# Designing a nanobody against DsrE

The target, the archaeal sulfur reduction protein DsrE: METTILIYATHGTYGRDDDSYGTMLMANAALAKGVPTTLLLVDDGVAMAVAGQDTSRLGLPNNLDEITDFLDLGGRLCILRGSLEERGIRKDELVEGAEVVDTGDVVDLIEGHRITLTF

The starting nanobody: EVQLVESGGGLVEAGGSLRLSCVASGLTFSNYALAWFRQVPGQEREFVSHIGRRRSRAYYADSVKGRFTISRDNAKNAMYLQMNELKPDDTAVYYCAAVRPGYGGPVRPNFYDFWGQGTQVTVSS

Backbone model:
Amino acid sequence: METTILIYATHGTYGRDDDSYGTMLMANAALAKGVPTTLLLVDDGVAMAVAGQDTSRLGLPNNLDEITDFLDLGGRLCILRGSLEERGIRKDELVEGAEVVDTGDVVDLIEGHRITLTF
Amino acid sequence: EVQLVESGGGLVEAGGSLRLSCVASGLTFSNYALAWFRQVPGQEREFVSHIGRRRSRAYYADSVKGRFTISRDNAKNAMYLQMNELKPDDTAVYYCAAVRPGYGGPVRPNFYDFWGQGTQVTVSS
């Protein structure tokens, strides 16, 4: 059975917490080695997919650069609808290529991947 | 009509360098993720390198890391592969490839929608 990775990401980006940056470096390395990878953003993790992020005043790597690499490498980007609604984020505020999914889809994603990693 | 045209191949001694170019017509490279593949007769096309649309971060097969550098020049609608410290094992036909981002895997040839005709690189010992 082919190794496939689901990344279940719950943390936002920037500030003192670099989990999202490290997560994306690993995800992109997996894709570059031929491992199909899905990034599922839940809770605060949905912030990773918001378009128009600008870190020039923060001095930090821009998460959108990593997300764009992920999509360019053929990664699948899924965003939980409930988490967007809880935060007042509209689908048209997300990066192009983001797929909005519901709770039933999340279960299907977990069952459909050989490895699930939570961040 | 979409065309990707590779150039810069040739015969070179081991340890030498070559720079491959790929120029596109009929599509705008800035909208595409780009890659180099290579093929030895009787073998499947092998992934060499990948570069995304907007970032300069590039990805390489383990066999070429540190020796090859992929780049793109969107203003010239071109992609390049600088190959240093060439080895006889690098002998192959090199292909330029392009895809609009979608679900798949960048190391697989069927991920890419457009291909060049290839340029031969031969490294003599």

The site spans helices carrying the target's A32, E66, D72 and L73, and loops around its G34 and G74. The nanobody meets it mainly through CDR2 and CDR3. Numbering runs sequentially along each chain, without an antibody scheme.

All structures and binding effects here are computed, not measured in a laboratory. Each step makes replacements in the baseline, the best design so far, and is compared with it.

## CDR3 beside the target's loops

Q: Step 1 is G to T at position 105 in CDR3, where glycine only grazes the target's L73. How does this look for binding?

A: Very promising: predicted binding improves greatly, and T105 enters the baseline. It packs against the target's G34, although the binder's P106 loses target L31. A small branched side chain probably fills space that glycine leaves empty.

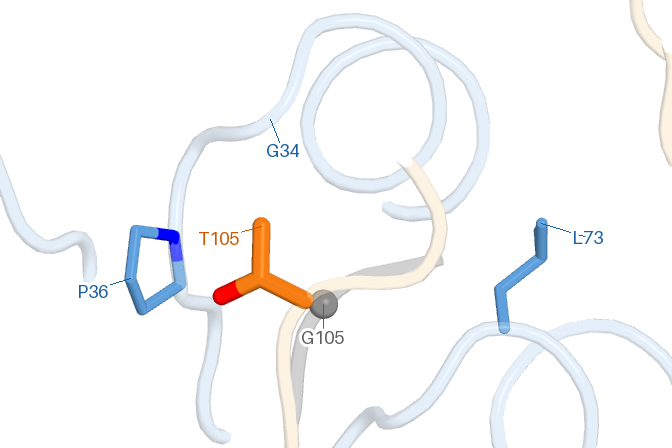
G to T at position 105 near target G34, P36 and L73, with the old side chain gray, the new one orange and target residues blue. Here and below, any dashes link polar atoms that lie close in one sampled model; the text counts only contacts that most of the models share.

## CDR2 and CDR3 along the helices

Q: Step 2 pairs Y to W at position 59 in CDR2 with G to T at position 102 in CDR3. Y59 rests on the target's N28, A32 and L73, while G102 skims its L71 and G74. Is the binder weaker or stronger?

A: Weaker, by prediction, so the baseline stays. W59 keeps the tyrosine's packing and adds target A29, while T102 remains peripheral. These contacts do not explain the loss, and either replacement could be responsible.

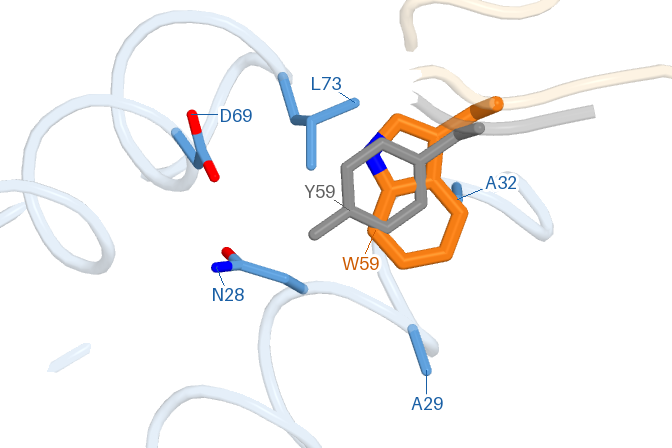
Y to W at position 59, with target N28, A29, A32, D69 and L73.

Q: Step 3 makes R to P at position 53 and R to S at position 55, both in CDR2. R53 holds the target's D72 by a salt bridge, packing and a backbone hydrogen bond; R55 has no steady partner. Is the pair positive, negative or null for affinity?

A: Strongly negative in the prediction, and neither is kept. P53 retains only the packing, and S55 hydrogen-bonds to target D69. The binder's R54 switches from target D65 to D72, while its A33 and R57 lose contacts. Removing two positive charges near an acidic surface may hurt, as may proline's rigidity.

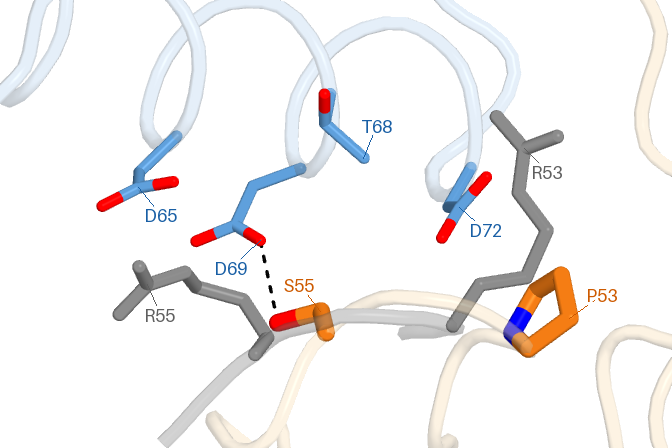
R to P at position 53 and R to S at position 55, with target D65, T68, D69 and D72.

Q: Step 4 combines R to Y at position 57 in CDR2 with V to I at position 107 in CDR3. R57 hydrogen-bonds to the target's Y21 and salt-bridges its E66; V107 brushes its A32 and G34. What effect is expected?

A: Binding is expected to diminish sharply, so both are dropped. The pose shifts: Y57 lies on target N28, A32, D69 and L73, and I107 has no stable contact. The binder's H50 loses target D72 and L73, and its Y59 loses N28. Tyrosine may crowd its neighbors while giving up a useful charge, though its effect is not isolated.

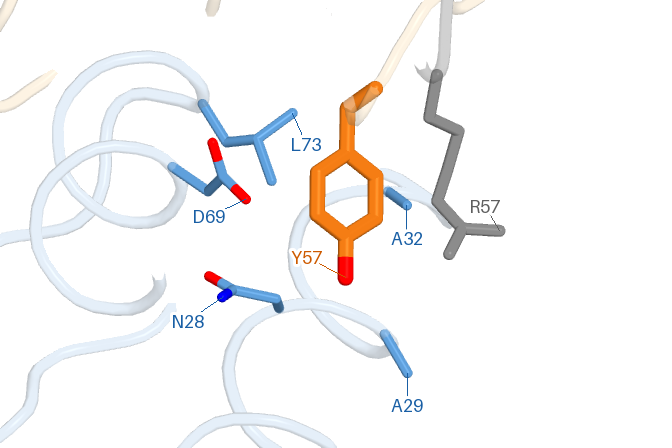
R to Y at position 57, with the old binder laid onto the new pose and target N28, A29, A32, D69 and L73 drawn.

Q: Step 5 is V to G at position 107, removing the side chain that brushes the target's A32 and G34. Does it strengthen or weaken the complex?

A: It greatly weakens the modelled complex and is set aside. G107 finds no lasting partner. The binder's R55 gains a salt bridge to target E66, but its H50, R57 and Y59 each lose a contact. In this baseline, valine may help hold the loop in place.

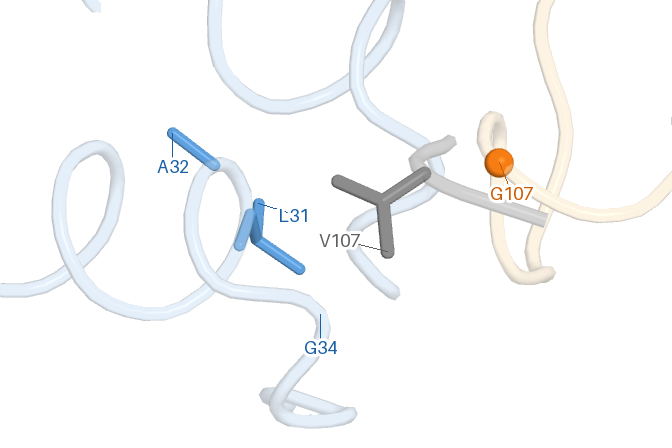
V to G at position 107, with target L31, A32 and G34.

Q: Step 6 is Y to R at position 59, whose ring lies on the target's N28, A32 and L73. What does that do to affinity?

A: It reduces predicted affinity severely, and Y59 stays. The variant cannot be placed reliably on the target, so its contacts are unknown. A flexible, charged side chain probably suits this largely nonpolar patch poorly.

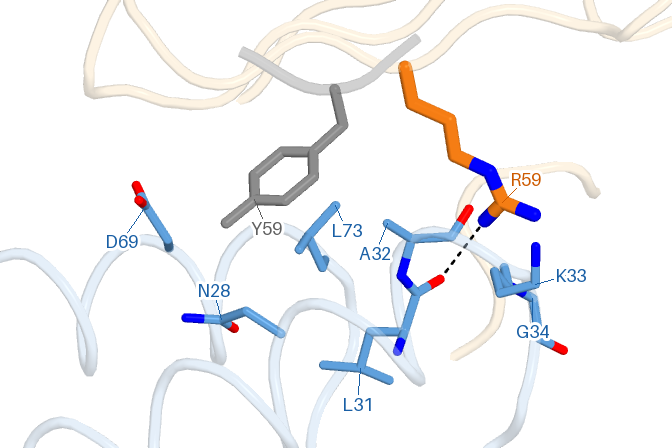
Y to R at position 59, with target N28, L31, A32, K33, G34, D69 and L73.

## Around the target's D72 and L73

Q: Step 7 is P to A at position 106 in CDR3, where proline sits against the target's L73. How does binding look?

A: Promising: predicted binding improves, and A106 joins the baseline. Alanine keeps the packing and adds a hydrogen bond between its backbone and that of target L73. Unlike proline, it has a backbone NH to donate, which likely helps. The binder's Y103, T105 and V107 also gain contacts with target E99, P36 and A32, respectively.

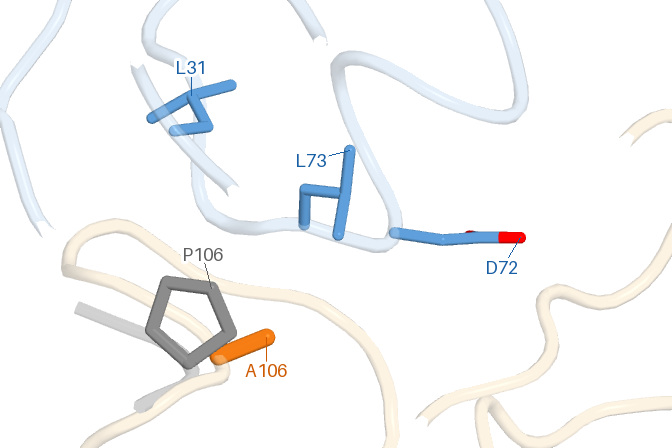
P to A at position 106, with target L31, D72 and L73.

Q: Step 8 is R to Y at position 53, where arginine still salt-bridges, packs against and hydrogen-bonds to the target's D72. Does the binder become weaker or stronger?

A: Weaker in the model, so R53 stays. Y53 keeps only the backbone hydrogen bond. The binder's R54 takes over the salt bridge but leaves target L64, and its A33 and H50 lose their packing on D72. The cost probably comes from disturbing this cluster while R53 is central to it.

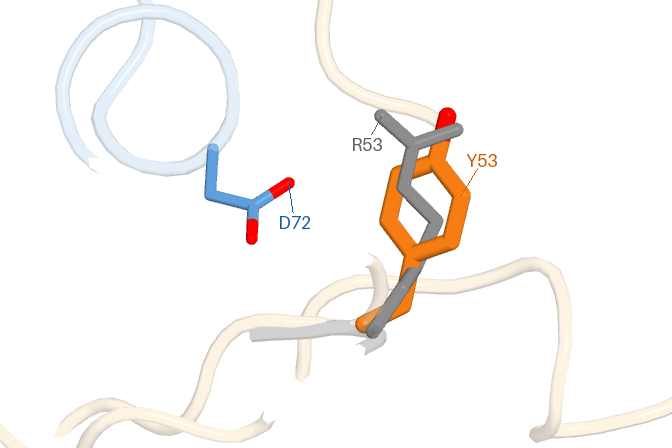
R to Y at position 53, with the old binder laid onto the new pose and target D72 drawn.

Q: Step 9 joins A to N at position 33 in CDR1 with V to G at position 107. A33 touches the target's D72, and V107 now rests on its A32. Positive, negative or null?

A: Positive, by prediction, and both enter the baseline. N33 keeps the packing and hydrogen-bonds to the backbone of target D72, while G107 bonds backbone to backbone with target L31. The binder's framework F47 reaches target A32, and R54 replaces R53 as the partner of D72.

The same glycine fared badly in step 5, so context seems to matter. A106 or N33 may let it settle closer to the target, but neither new replacement can take the credit alone.

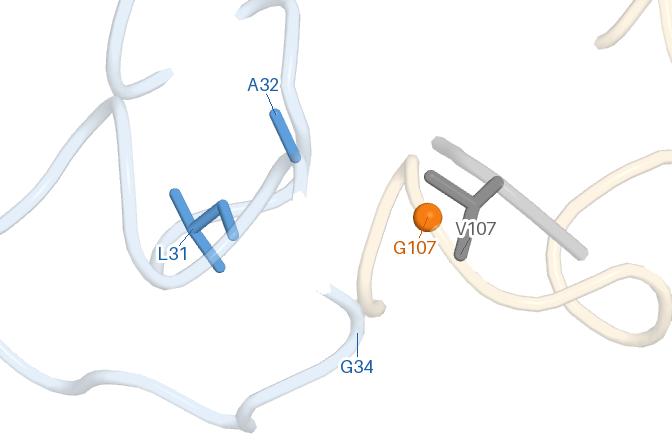
V to G at position 107, with target L31, A32 and G34.

## The margins of the interface

Q: Step 10 makes R to Y at position 53 and S to D at position 56 in CDR2. R53 now only grazes the target's D72, and S56 has no steady contact. What is the expected effect?

A: Essentially none is expected, and the baseline stands. Y53 makes a backbone hydrogen bond to target D72, while D56 stays unengaged. Tyrosine is probably tolerated now because R54 already supplies the salt bridge.

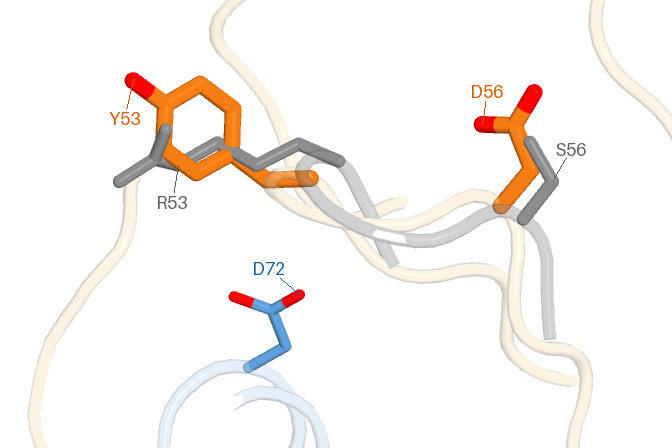
R to Y at position 53 and S to D at position 56, with target D72.

Q: Step 11 pairs R to Y at position 53 with G to S at position 102. R53 skims the target's D72, and G102 its L71 and G74. Does this strengthen or weaken the complex?

A: Neither, as modelled, so the pair is not kept. Both new residues remain marginal, which may explain the indifference, although the binder's Y59 loses a hydrogen bond to target D69.

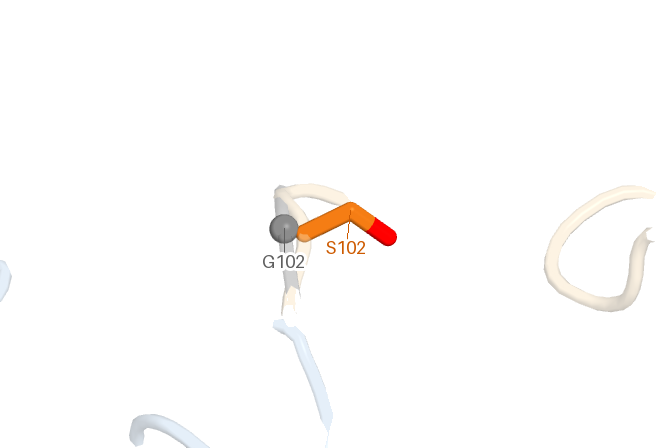
G to S at position 102, with no target residue close enough to draw.

Q: Step 12 is S to D at position 56 alone, where serine has no regular partner. What happens to affinity?

A: Predicted affinity hardly moves, and S56 stays. Aspartate makes no steady contact either, so its charge is probably too far from the target's acidic residues to matter.

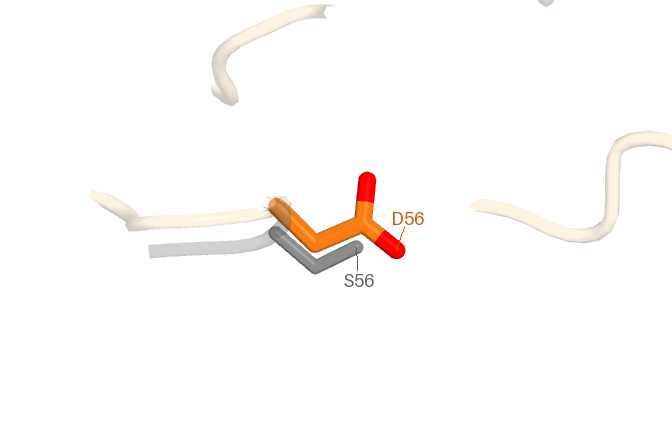
S to D at position 56, with no target residue close enough to draw.

Q: Step 13 is F to I at position 29 in CDR1, which has no lasting contact with the target. How does this look?

A: Unremarkable, with predicted binding about the same and the baseline unchanged. I29 also stays off the target, so this hydrophobic swap likely leaves the interface alone.

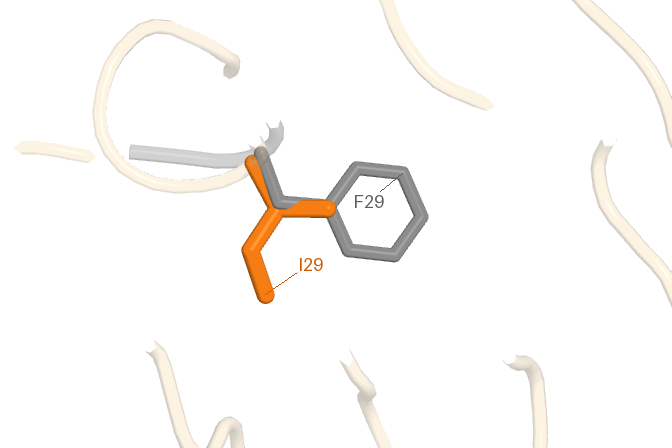
F to I at position 29, with no target residue close enough to draw.

## CDR2's edge and CDR3 at the target's N-terminus

Q: Step 14 combines R to K at position 53 with R to P at position 108 in CDR3. R53 grazes the target's D72. R108 salt-bridges the target's E2, hydrogen-bonds to its G34 backbone and packs on its G34 and P36. Weaker or stronger?

A: Far weaker by prediction, and both are dropped. No dependable pose emerges. Proline is the likelier cause, since it removes a well-connected side chain and constrains the backbone, but the two are not separated here.

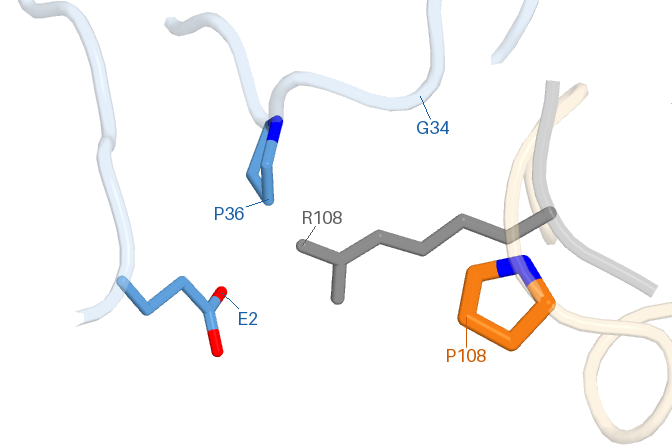
R to P at position 108, with the variant laid onto the earlier design's pose and target E2, G34 and P36 drawn.

Q: Step 15 is R to N at position 108 alone, replacing the partner of the target's E2, G34 and P36. Positive, negative or null?

A: Negative in the prediction, so R108 stays. N108 only brushes target G34, and a new backbone bond between the binder's A106 and target L31 does not compensate. Asparagine probably lacks the reach and charge needed here.

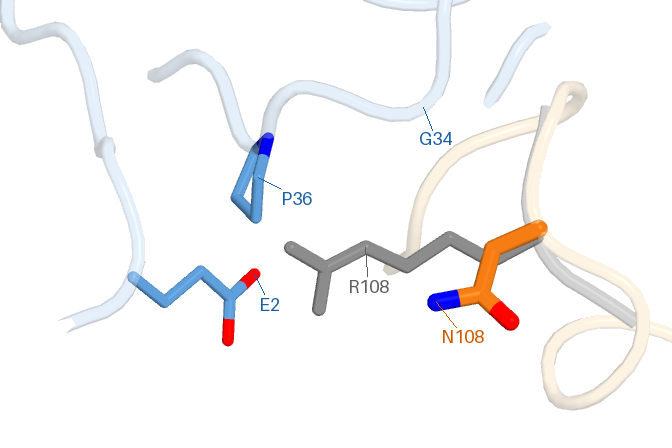
R to N at position 108, with target E2, G34 and P36.

## The whole interface

The best design comes from step 9 and carries N33, T105, A106 and G107. It is predicted to bind far better than the start, with a confidently modelled interface.

Its sequence: EVQLVESGGGLVEAGGSLRLSCVASGLTFSNYNLAWFRQVPGQEREFVSHIGRRRSRAYYADSVKGRFTISRDNAKNAMYLQMNELKPDDTAVYYCAAVRPGYGTAGRPNFYDFWGQGTQVTVSS

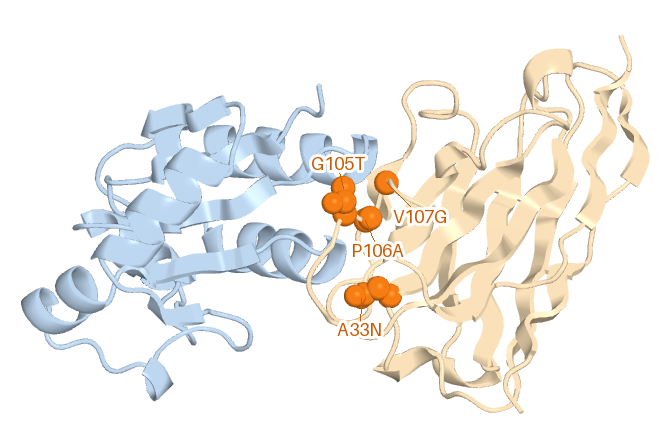
The whole final complex, with the target pale blue, the binder pale orange and side chains that differ from the start as orange spheres.

The predictions favor a CDR3 lying close against the target. Binder positions 104, 106 and 107 bond backbone to backbone with target G74, L73 and L31, while threonine at 105 packs on target L31 and G34 to P36. Alanine is preferred to proline at 106, and glycine at 107 is favored only in the company of A106 and N33. Position 108 suits a long, positive side chain reaching target E2.

Along the helices, the predictions favor binder arginines at 54, 55 and 57 facing the target's acidic D65, E66, D69 and D72. The binder's N33 and H50 hydrogen-bond to the backbone of target D72, and its Y59 covers target N28, A32 and L73. Binder positions 29 and 56 tolerate the replacements tried, as does 53 with tyrosine once R54 holds D72.

The predictions argue against arginine at 59 and against giving up R108. Proline at 53 or 108, tyrosine at 57 and tryptophan at 59 also merit caution, though each appears only in a pair.